# Side-chain preferences of a minibinder against an Acidobacteriota cytochrome c

An aspartate in a long, proline-rich loop is the most distinctive residue of the chosen site on this cytochrome c from Acidobacteriota. In the starting model, a 91-residue minibinder meets it with both a helix and a strand.

The target sequence, which may be one domain of the protein: MKVTKLLSALFLCALVAGYSSLREPLAQTGQTSAPSSAALIERGKYLVERVAMCIDCHSPRTPTGEFDQKRWLQGSVLDFAPRHPIPNWTDIAPAIAGLPGYTEEEAVRLLETGLGPNGKPLRPPMPPYRLNHEDALAVVAYLKSLGGKK

The starting binder sequence: GEIEIVVPLKGVKRDKVLEIVQKLDEKKQKEQEEGMTVTVQMYEEEDDDDDDDDERDVHLIIRARFDNEKLAKKAKKLLKKLKKIAEKEAQ

The predicted pose of the binder on its target:
């Protein structure tokens, strides 16, 4: 009897603690308070495809002019050239899917400043993007998620 | 001033063409002179084959634009060098 009462009291305390833990997960569903990895990637996809338009230069086209889905962001020979001499012009937009050859920190700094890993300005026609930190992280997250696909 | 050459490349995969143009881009960056811009554009022949190997006949158009006629001889020399590089790499 006395041992049974002590066990009953311990069960009640455990149930209350367990119940409180279950209720605390409802407060922890504040997943609306912190962006998930998937949400960050989705933001980056939006920026790459709709805002910065990285695909226009970094994705090759098929002969009919559609973007080549098999080579998404895997580098392209540019379809245009400058009308006047422009120093340091490049004919290549390099592969950026998976960020080959860049650390995440280098890529973030590049998107925030327009400076390459060597501290020099990017070559025209690549624009010197000046993204804020959060958007640079989103772009990098999206590009990393592509895993260097071909 | 402007000069251009056309470099036909037969039966070359698209990924190989990208590597070739990358090598040309590196070479021109080292050797083109102030007041000169060398560009490489690609024209791809239409292919009825839907094969995923992407081997196609490609024309590279290598063009030099310059603002000083004194650069014309140097531009011509550089374009010939780039043509030889492209042909060698396409083998």
């Amino acid at each position: 009897m006395k041992v049974t009462k002590l066990l009953s009291a311990l069960f009640l305390c455990a149930l209350v603690a367990g119940y409180s833990s279950l209720r605390e997960p409802l407060a922890q569903t504040g997943q609306t308070s912190a962006p998930s990895s998937a949400a960050l990637i989705e933001r980056g996809k939006y920026l790459v495809e709709r805002v910065a338009m990285c695909i226009d230069c970094h994705s090759p086209r098929t002969p009919t002019g559609e973007f080549d889905q098999k080579r998404w962001l895997q580098g392209s020979v540019l379809d245009f050239a400058p009308r006047h001499p422009i120093p340091n012009w490049t004919d290549i937009a390099p592969a950026i899917a998976g960020l080959p050859g860049y650390t995440e920190e280098e890529a973030v700094r590049l998107l925030e400043t327009g400076l390459g890993p060597n501290g020099k300005p990017l070559r025209p026609p690549m624009p010197p993007y000046r993204l804020n930190h959060e958007d640079a992280l989103a772009v990098v997250a999206y590009l990393k998620s592509l895993g260097g696909k071909k | 001033g402007e000069i251009e050459i056309v470099v036909p490349l037969k039966g070359v995969k698209r990924d190989k063409v990208l590597e070739i143009v990358q090598k040309l881009d590196e070479k021109k960056q080292k050797e083109q002179e102030e007041g000169m811009t060398v560009t490489v554009q690609m024209y791809e022949e239409e292919d009825d084959d839907d094969d995923d190997d992407d081997e196609r006949d490609v024309h590279l158009i290598i063009r030099a634009r310059f603002d000083n006629e004194k650069l014309a001889k140097k531009a011509k020399k550089l374009l010939k060098k780039l043509k030889k590089i492209a042909e060698k790499e396409a083998q």

The aspartate is the target's D91. The binder's first helix runs past it and across target residues G75 to V77, I92 and R123, while the second and third strands lie along the target loop from A81 to I86. All structures and outcomes here are computed, with each effect taken from a comparison of predicted complexes rather than from measurement. Each step applies one or more swaps to the parent, meaning the best design up to that point.

## 1. Position 28

Swapping K to R at position 28 decreases predicted affinity. In the parent, this lysine on the first helix forms a salt bridge with the target's D91. The arginine instead hydrogen-bonds to the backbone of target W89 and sits near the like-charged R123. The binder's D25 also loses its contacts with target T90 and its hydrogen bond to the D91 backbone, although binder Q22 now rests against target I92. The charge is conserved, so the bulkier group probably disturbs the local polar network. The lysine stays.

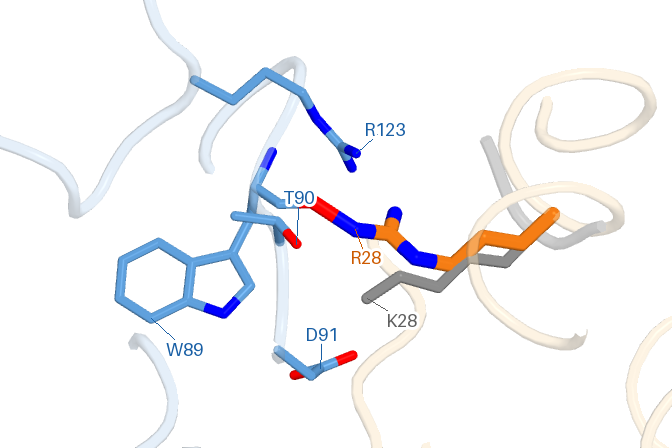
K to R at position 28 near target W89, T90, D91 and R123, with the old side chain gray, the new one orange and target residues blue. The close-ups each come from a single predicted structure, whose polar contacts are dashed; the text counts only contacts that most of the models share.

## 2. Positions 25, 35 and 65

With D to E at position 25, G to F at position 35 and R to E at position 65, predicted affinity decreases sharply. The binder can no longer be placed on the target with confidence, so there are no new contacts to interpret.

In the parent, helix residue D25 hydrogen-bonds to target T90 and the D91 backbone and forms a salt bridge with R123. Loop residue G35 only grazes target P85, and R65 on the third strand lies against target R83 while hydrogen-bonding to the P82 backbone. A longer acid, a bulky ring or a reversed charge could each be disruptive, and this step cannot separate them. All are discarded.

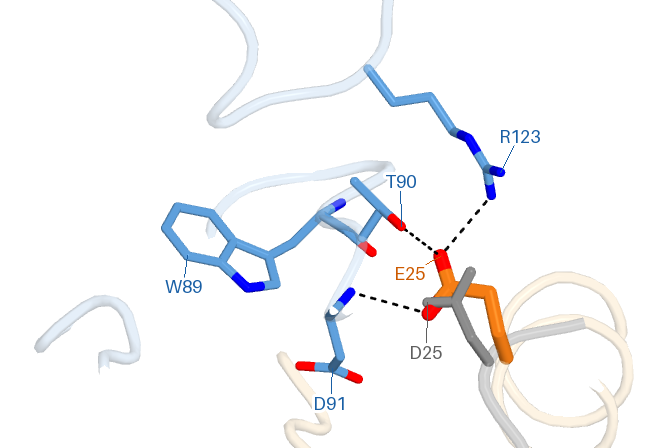
D to E at position 25, with target W89, T90, D91 and R123.

## 3. Position 40

Predicted affinity decreases steeply with V to Y at position 40. The valine, on the second strand, sits against the target's D91 and makes a backbone hydrogen bond to it. With tyrosine, no reliable binding arrangement emerges. Valine is compact and well suited to strands, and the large ring may obstruct this close approach or upset the binder's own fold. The parent keeps V40.

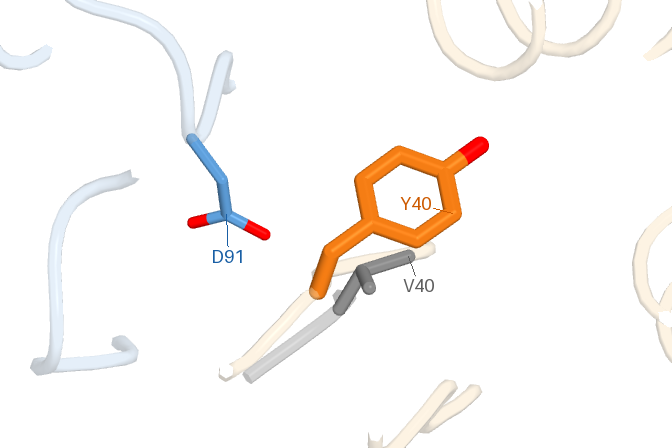
V to Y at position 40, with target D91.

## 4. Position 52

D to E at position 52 leaves predicted affinity essentially unchanged. The position lies in the binder's long acidic loop, and neither residue makes a lasting contact with the target. The swap is not retained.

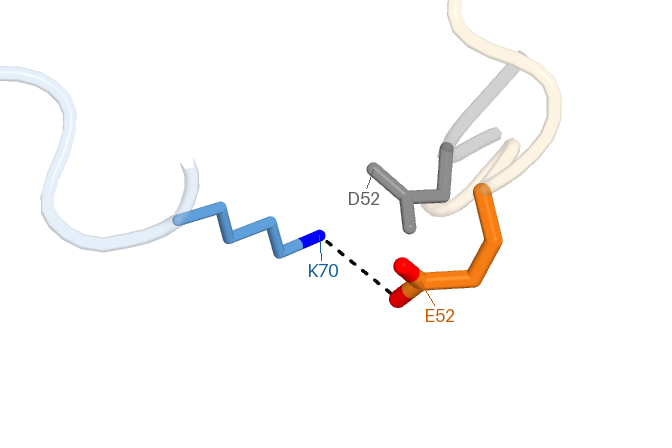
D to E at position 52, with target K70.

## 5. Position 41

Swapping Q to L at position 41 increases predicted affinity. The glutamine on the second strand merely brushes target D79, F80 and A81, whereas leucine settles against F80 and A81. The binder's R65 also gains a hydrogen bond to the backbone of target R83. A phenylalanine and an alanine offer a largely nonpolar surface, which plausibly suits a branched hydrocarbon better than an amide that needs polar partners. The L41 design becomes the parent.

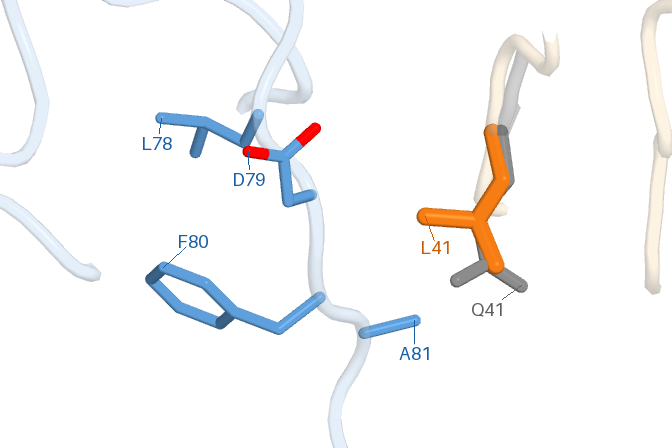
Q to L at position 41, with target L78, D79, F80 and A81.

## 6. Positions 25, 44 and 56

The combination of D to G at position 25, E to R at position 44 and R to K at position 56 brings a large decrease in predicted affinity. Glycine keeps none of the aspartate's contacts with target T90, D91 and R123. Positions 44, on the second strand, and 56, in a loop, both lose their faint contact with target P63. Meanwhile, the binder's R14 exchanges a salt bridge with target D68 for hydrogen bonds to the backbone of Q74 and G75.

Position 25 is the natural suspect, since it gives up the most and glycine also destabilizes helices, but the three swaps share the result. None is kept.

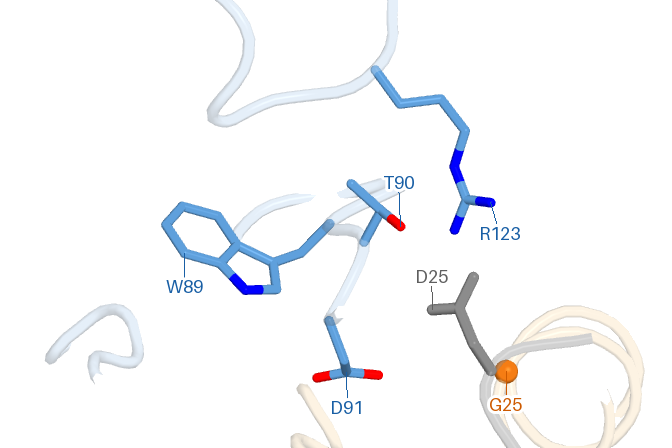
D to G at position 25, with target W89, T90, D91 and R123.

## 7. Position 18

Predicted affinity increases with L to F at position 18. Both side chains project from the first helix onto target G75, S76 and I92, so the identity of the partners does not explain the gain. One possibility is that the broad, flat ring covers this patch more fully, particularly where the glycine leaves the target backbone exposed. F18 joins L41 in the parent.

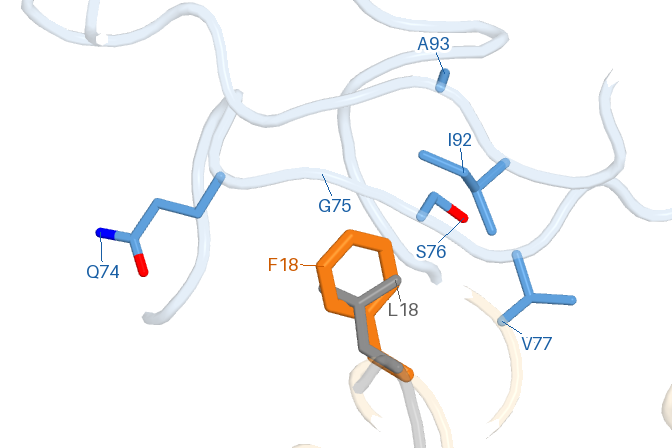
L to F at position 18, with target Q74 to V77, I92 and A93.

## 8. Position 66

F to M at position 66 has no appreciable effect on predicted affinity. This third-strand position has no stable contact with the target, whether it holds the aromatic ring or the flexible methionine. The parent is unchanged.

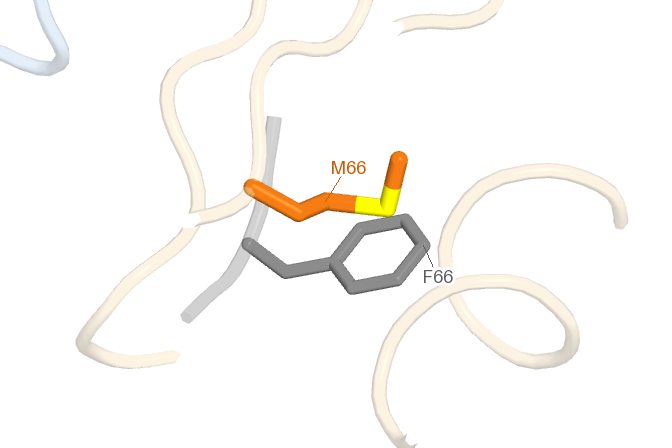
F to M at position 66, with no target residue near enough to be drawn.

## 9. Positions 65, 66 and 67

Together, R to I at position 65, F to M at position 66 and D to V at position 67 increase predicted affinity. The arginine lies against target R83 and P85 and hydrogen-bonds to the R83 backbone. Isoleucine gives up that bond and rests on target H84 and P85. Valine, in the loop just beyond the strand, reaches P85 where the aspartate had no persistent contact, and M66 skims the same proline. The binder's Q29 also gains a hydrogen bond to target N88.

A proline ring is a good partner for aliphatic side chains, and removing a positive charge from beside target R83 may help too. Because the methionine is neutral alone in step 8, the gain probably comes from position 65, position 67 or both, though neither is tested singly. All three swaps pass into the parent.

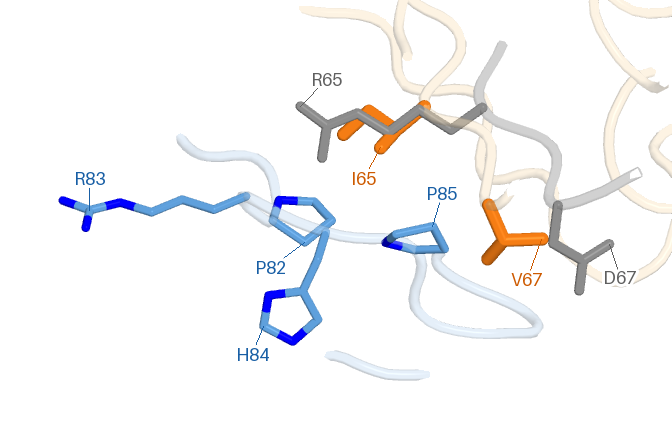
R to I at position 65 and D to V at position 67, with target P82, R83, H84 and P85.

## 10. Position 3

Predicted affinity holds steady with I to H at position 3. Neither side chain engages the target from this site on the first strand, which is consistent with the lack of response. The isoleucine remains.

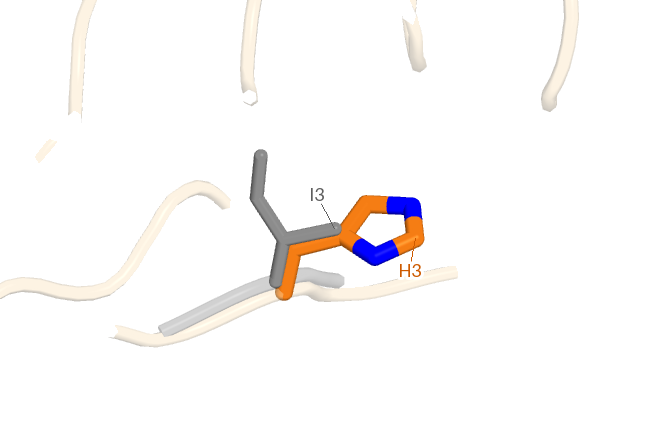
I to H at position 3, with no target residue near enough to be drawn.

## 11. Position 53

Swapping D to E at position 53 makes little difference to predicted affinity. As at position 52, the acidic loop keeps its charge and neither residue finds a steady partner on the target. The swap is set aside.

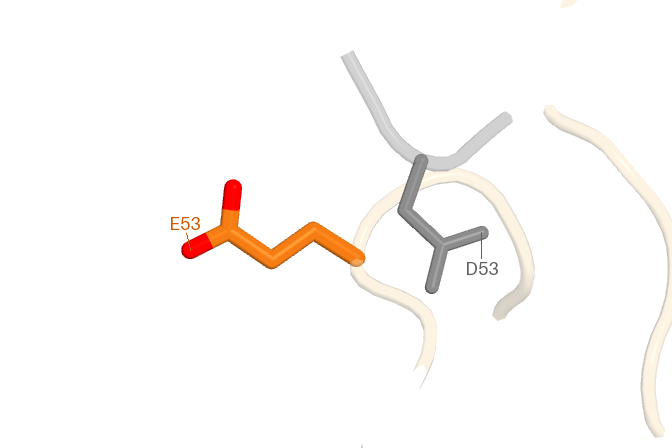
D to E at position 53, with no target residue close enough to appear.

## 12. Position 45

With E to D at position 45, predicted affinity stays about the same. This loop residue just past the second strand has no sustained target contact at either length. The parent retains E45.

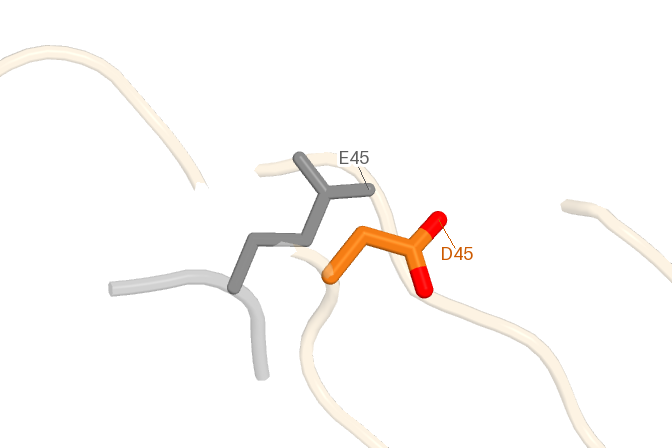
E to D at position 45, with no target residue within drawing range.

## 13. Position 25

D to T at position 25 decreases predicted affinity. Threonine still lies against target T90 and hydrogen-bonds to D91, but the salt bridge with target R123 is gone, as are the hydrogen bonds to T90 and the D91 backbone. The swap does remove the negative charge beside target D91, and binder K28 is no longer close to the like-charged R123. The aspartate's salt bridge and hydrogen bonds appear to be worth more than that relief. This single swap supports the suspicion raised in step 6, and D25 is preserved.

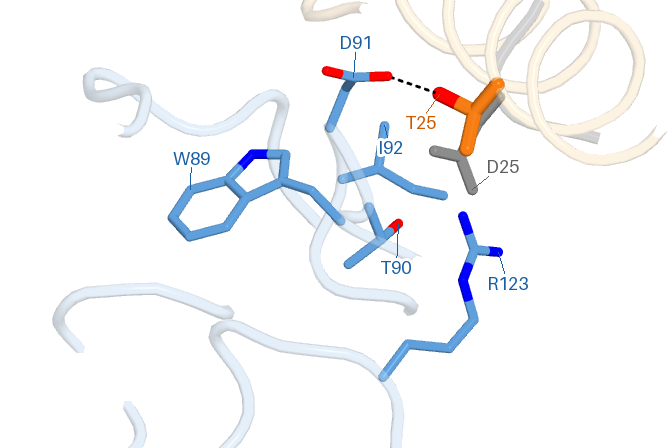
D to T at position 25, with target W89, T90, D91, I92 and R123.

## 14. Position 42

M to E at position 42 leaves predicted affinity roughly level. The methionine on the second strand leans on target V77, which glutamate scarcely reaches. That nonpolar contact therefore seems to contribute little, although M42 stays in the parent.

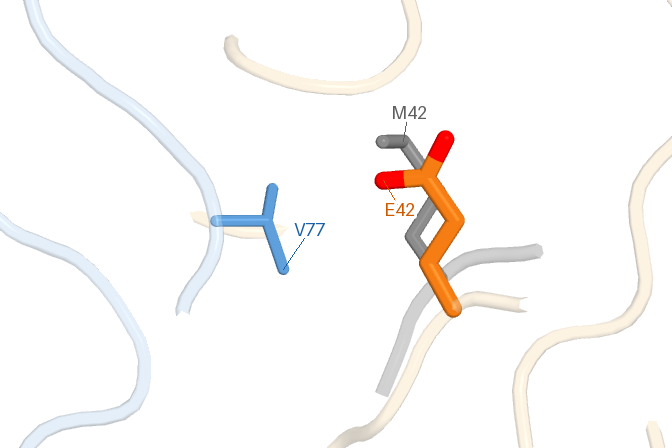
M to E at position 42, with target V77.

## 15. Position 29

Predicted affinity barely moves with Q to I at position 29. From the first helix, glutamine hydrogen-bonds to target N88 and R123 and lies against the latter. Isoleucine cannot make those side-chain bonds but fits against both residues. The added nonpolar contact may offset the loss, or the bonds may be worth little where water competes for them. Q29 is retained.

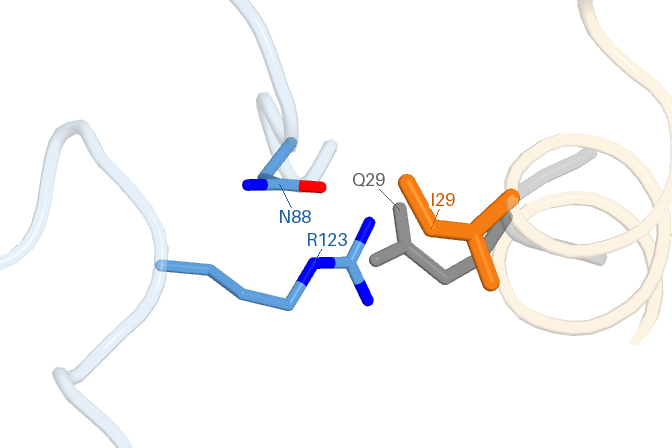
Q to I at position 29, with target N88 and R123.

## 16. Position 39

Swapping T to K at position 39 causes a large decrease in predicted affinity. The threonine on the second strand nestles against target A81 and P82. Lysine keeps contact with A81, hydrogen-bonds to the backbone of target L78 and F80, and forms a salt bridge with D91. It no longer touches P82, which binder I65 picks up, and binder L41 loses its contact with A81.

The new polar contacts look attractive, so the contacts alone do not account for so large a drop. A long, charged side chain may pay heavily for shedding water here while also crowding its neighbours. The threonine stays.

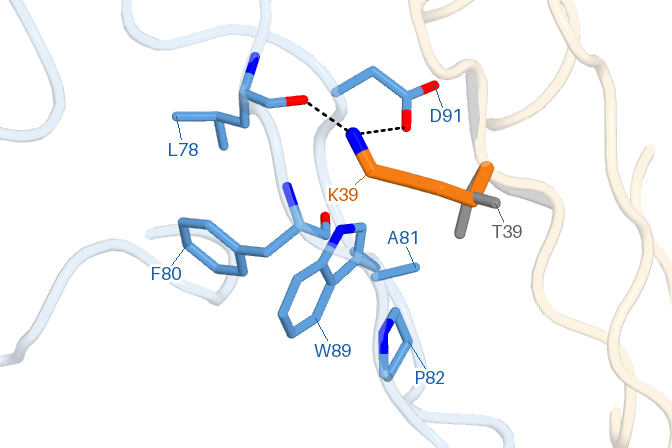
T to K at position 39, with target L78, F80, A81, P82, W89 and D91.

## 17. Position 41

Predicted affinity decreases with L to A at position 41. Alanine loses the leucine's contacts with target F80 and A81 and only grazes V77. Binder V40 also stops resting against target D91, while I65 gains contact with target P82. Read alongside step 5, this suggests that the position needs both nonpolar character and reach, since glutamine lacks the first and alanine the second. L41 remains.

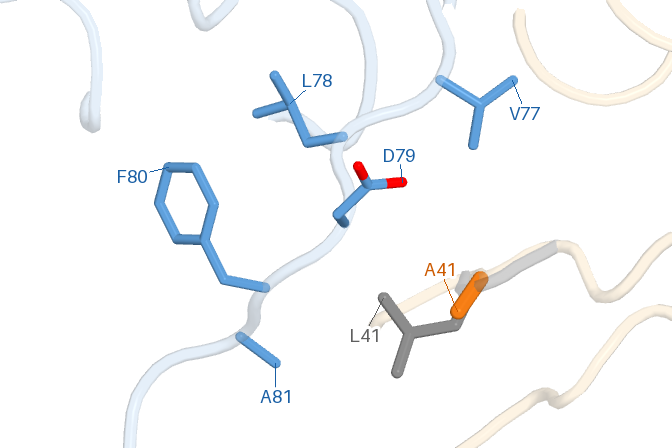
L to A at position 41, with target V77 to A81.

## 18. Position 22

Q to E at position 22 produces no clear change in predicted affinity. These similarly shaped side chains both lie against target I92 from the first helix. Elsewhere, binder D52 comes to rest on target K70 and forms a salt bridge with R71, near the like-charged D68, without evident net benefit. The swap is not adopted.

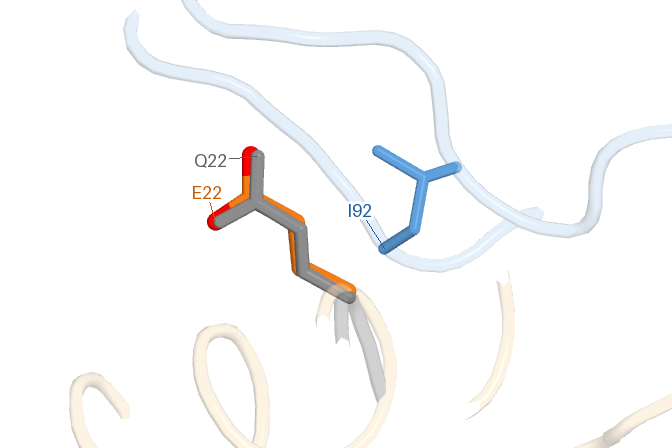
Q to E at position 22, with target I92.

## The final design and what the target favors

The best design overall is the parent established in step 9, carrying F18, L41, I65, M66 and V67. Its predicted affinity is far higher than that of the starting binder, and its interface is modelled with confidence.

The final sequence: GEIEIVVPLKGVKRDKVFEIVQKLDEKKQKEQEEGMTVTVLMYEEEDDDDDDDDERDVHLIIRAIMVNEKLAKKAKKLLKKLKKIAEKEAQ

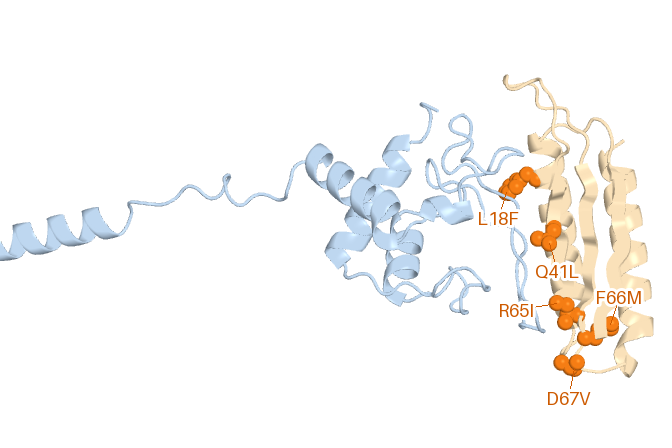
The whole final complex, with the target pale blue, the binder pale orange and the side chains that differ from the start as orange spheres.

The predictions favor a closely fitted polar centre flanked by nonpolar contacts. At the centre, binder position 25 prefers aspartate, which links target T90, the D91 backbone and R123, and position 28 prefers lysine paired with target D91. On the second strand, the compact T39 and V40 allow a close approach to target A81, P82 and D91.

Around that centre, the models favor an aromatic ring at binder position 18 over target G75, S76 and I92, and a leucine-sized hydrophobe at position 41 against target F80 and A81. Branched aliphatic residues at positions 65 and 67, supported only as part of a combined change, cover target P85. Positions 22, 29 and 42 touch the target but tolerate the swaps tried, as do positions 3, 45, 52, 53 and 66, which have little or no contact.

The changes predicted to be costly are removing the acid at position 25, substituting arginine at 28, placing a long charged residue at 39 or a large ring at 40, and shrinking the hydrophobe at 41.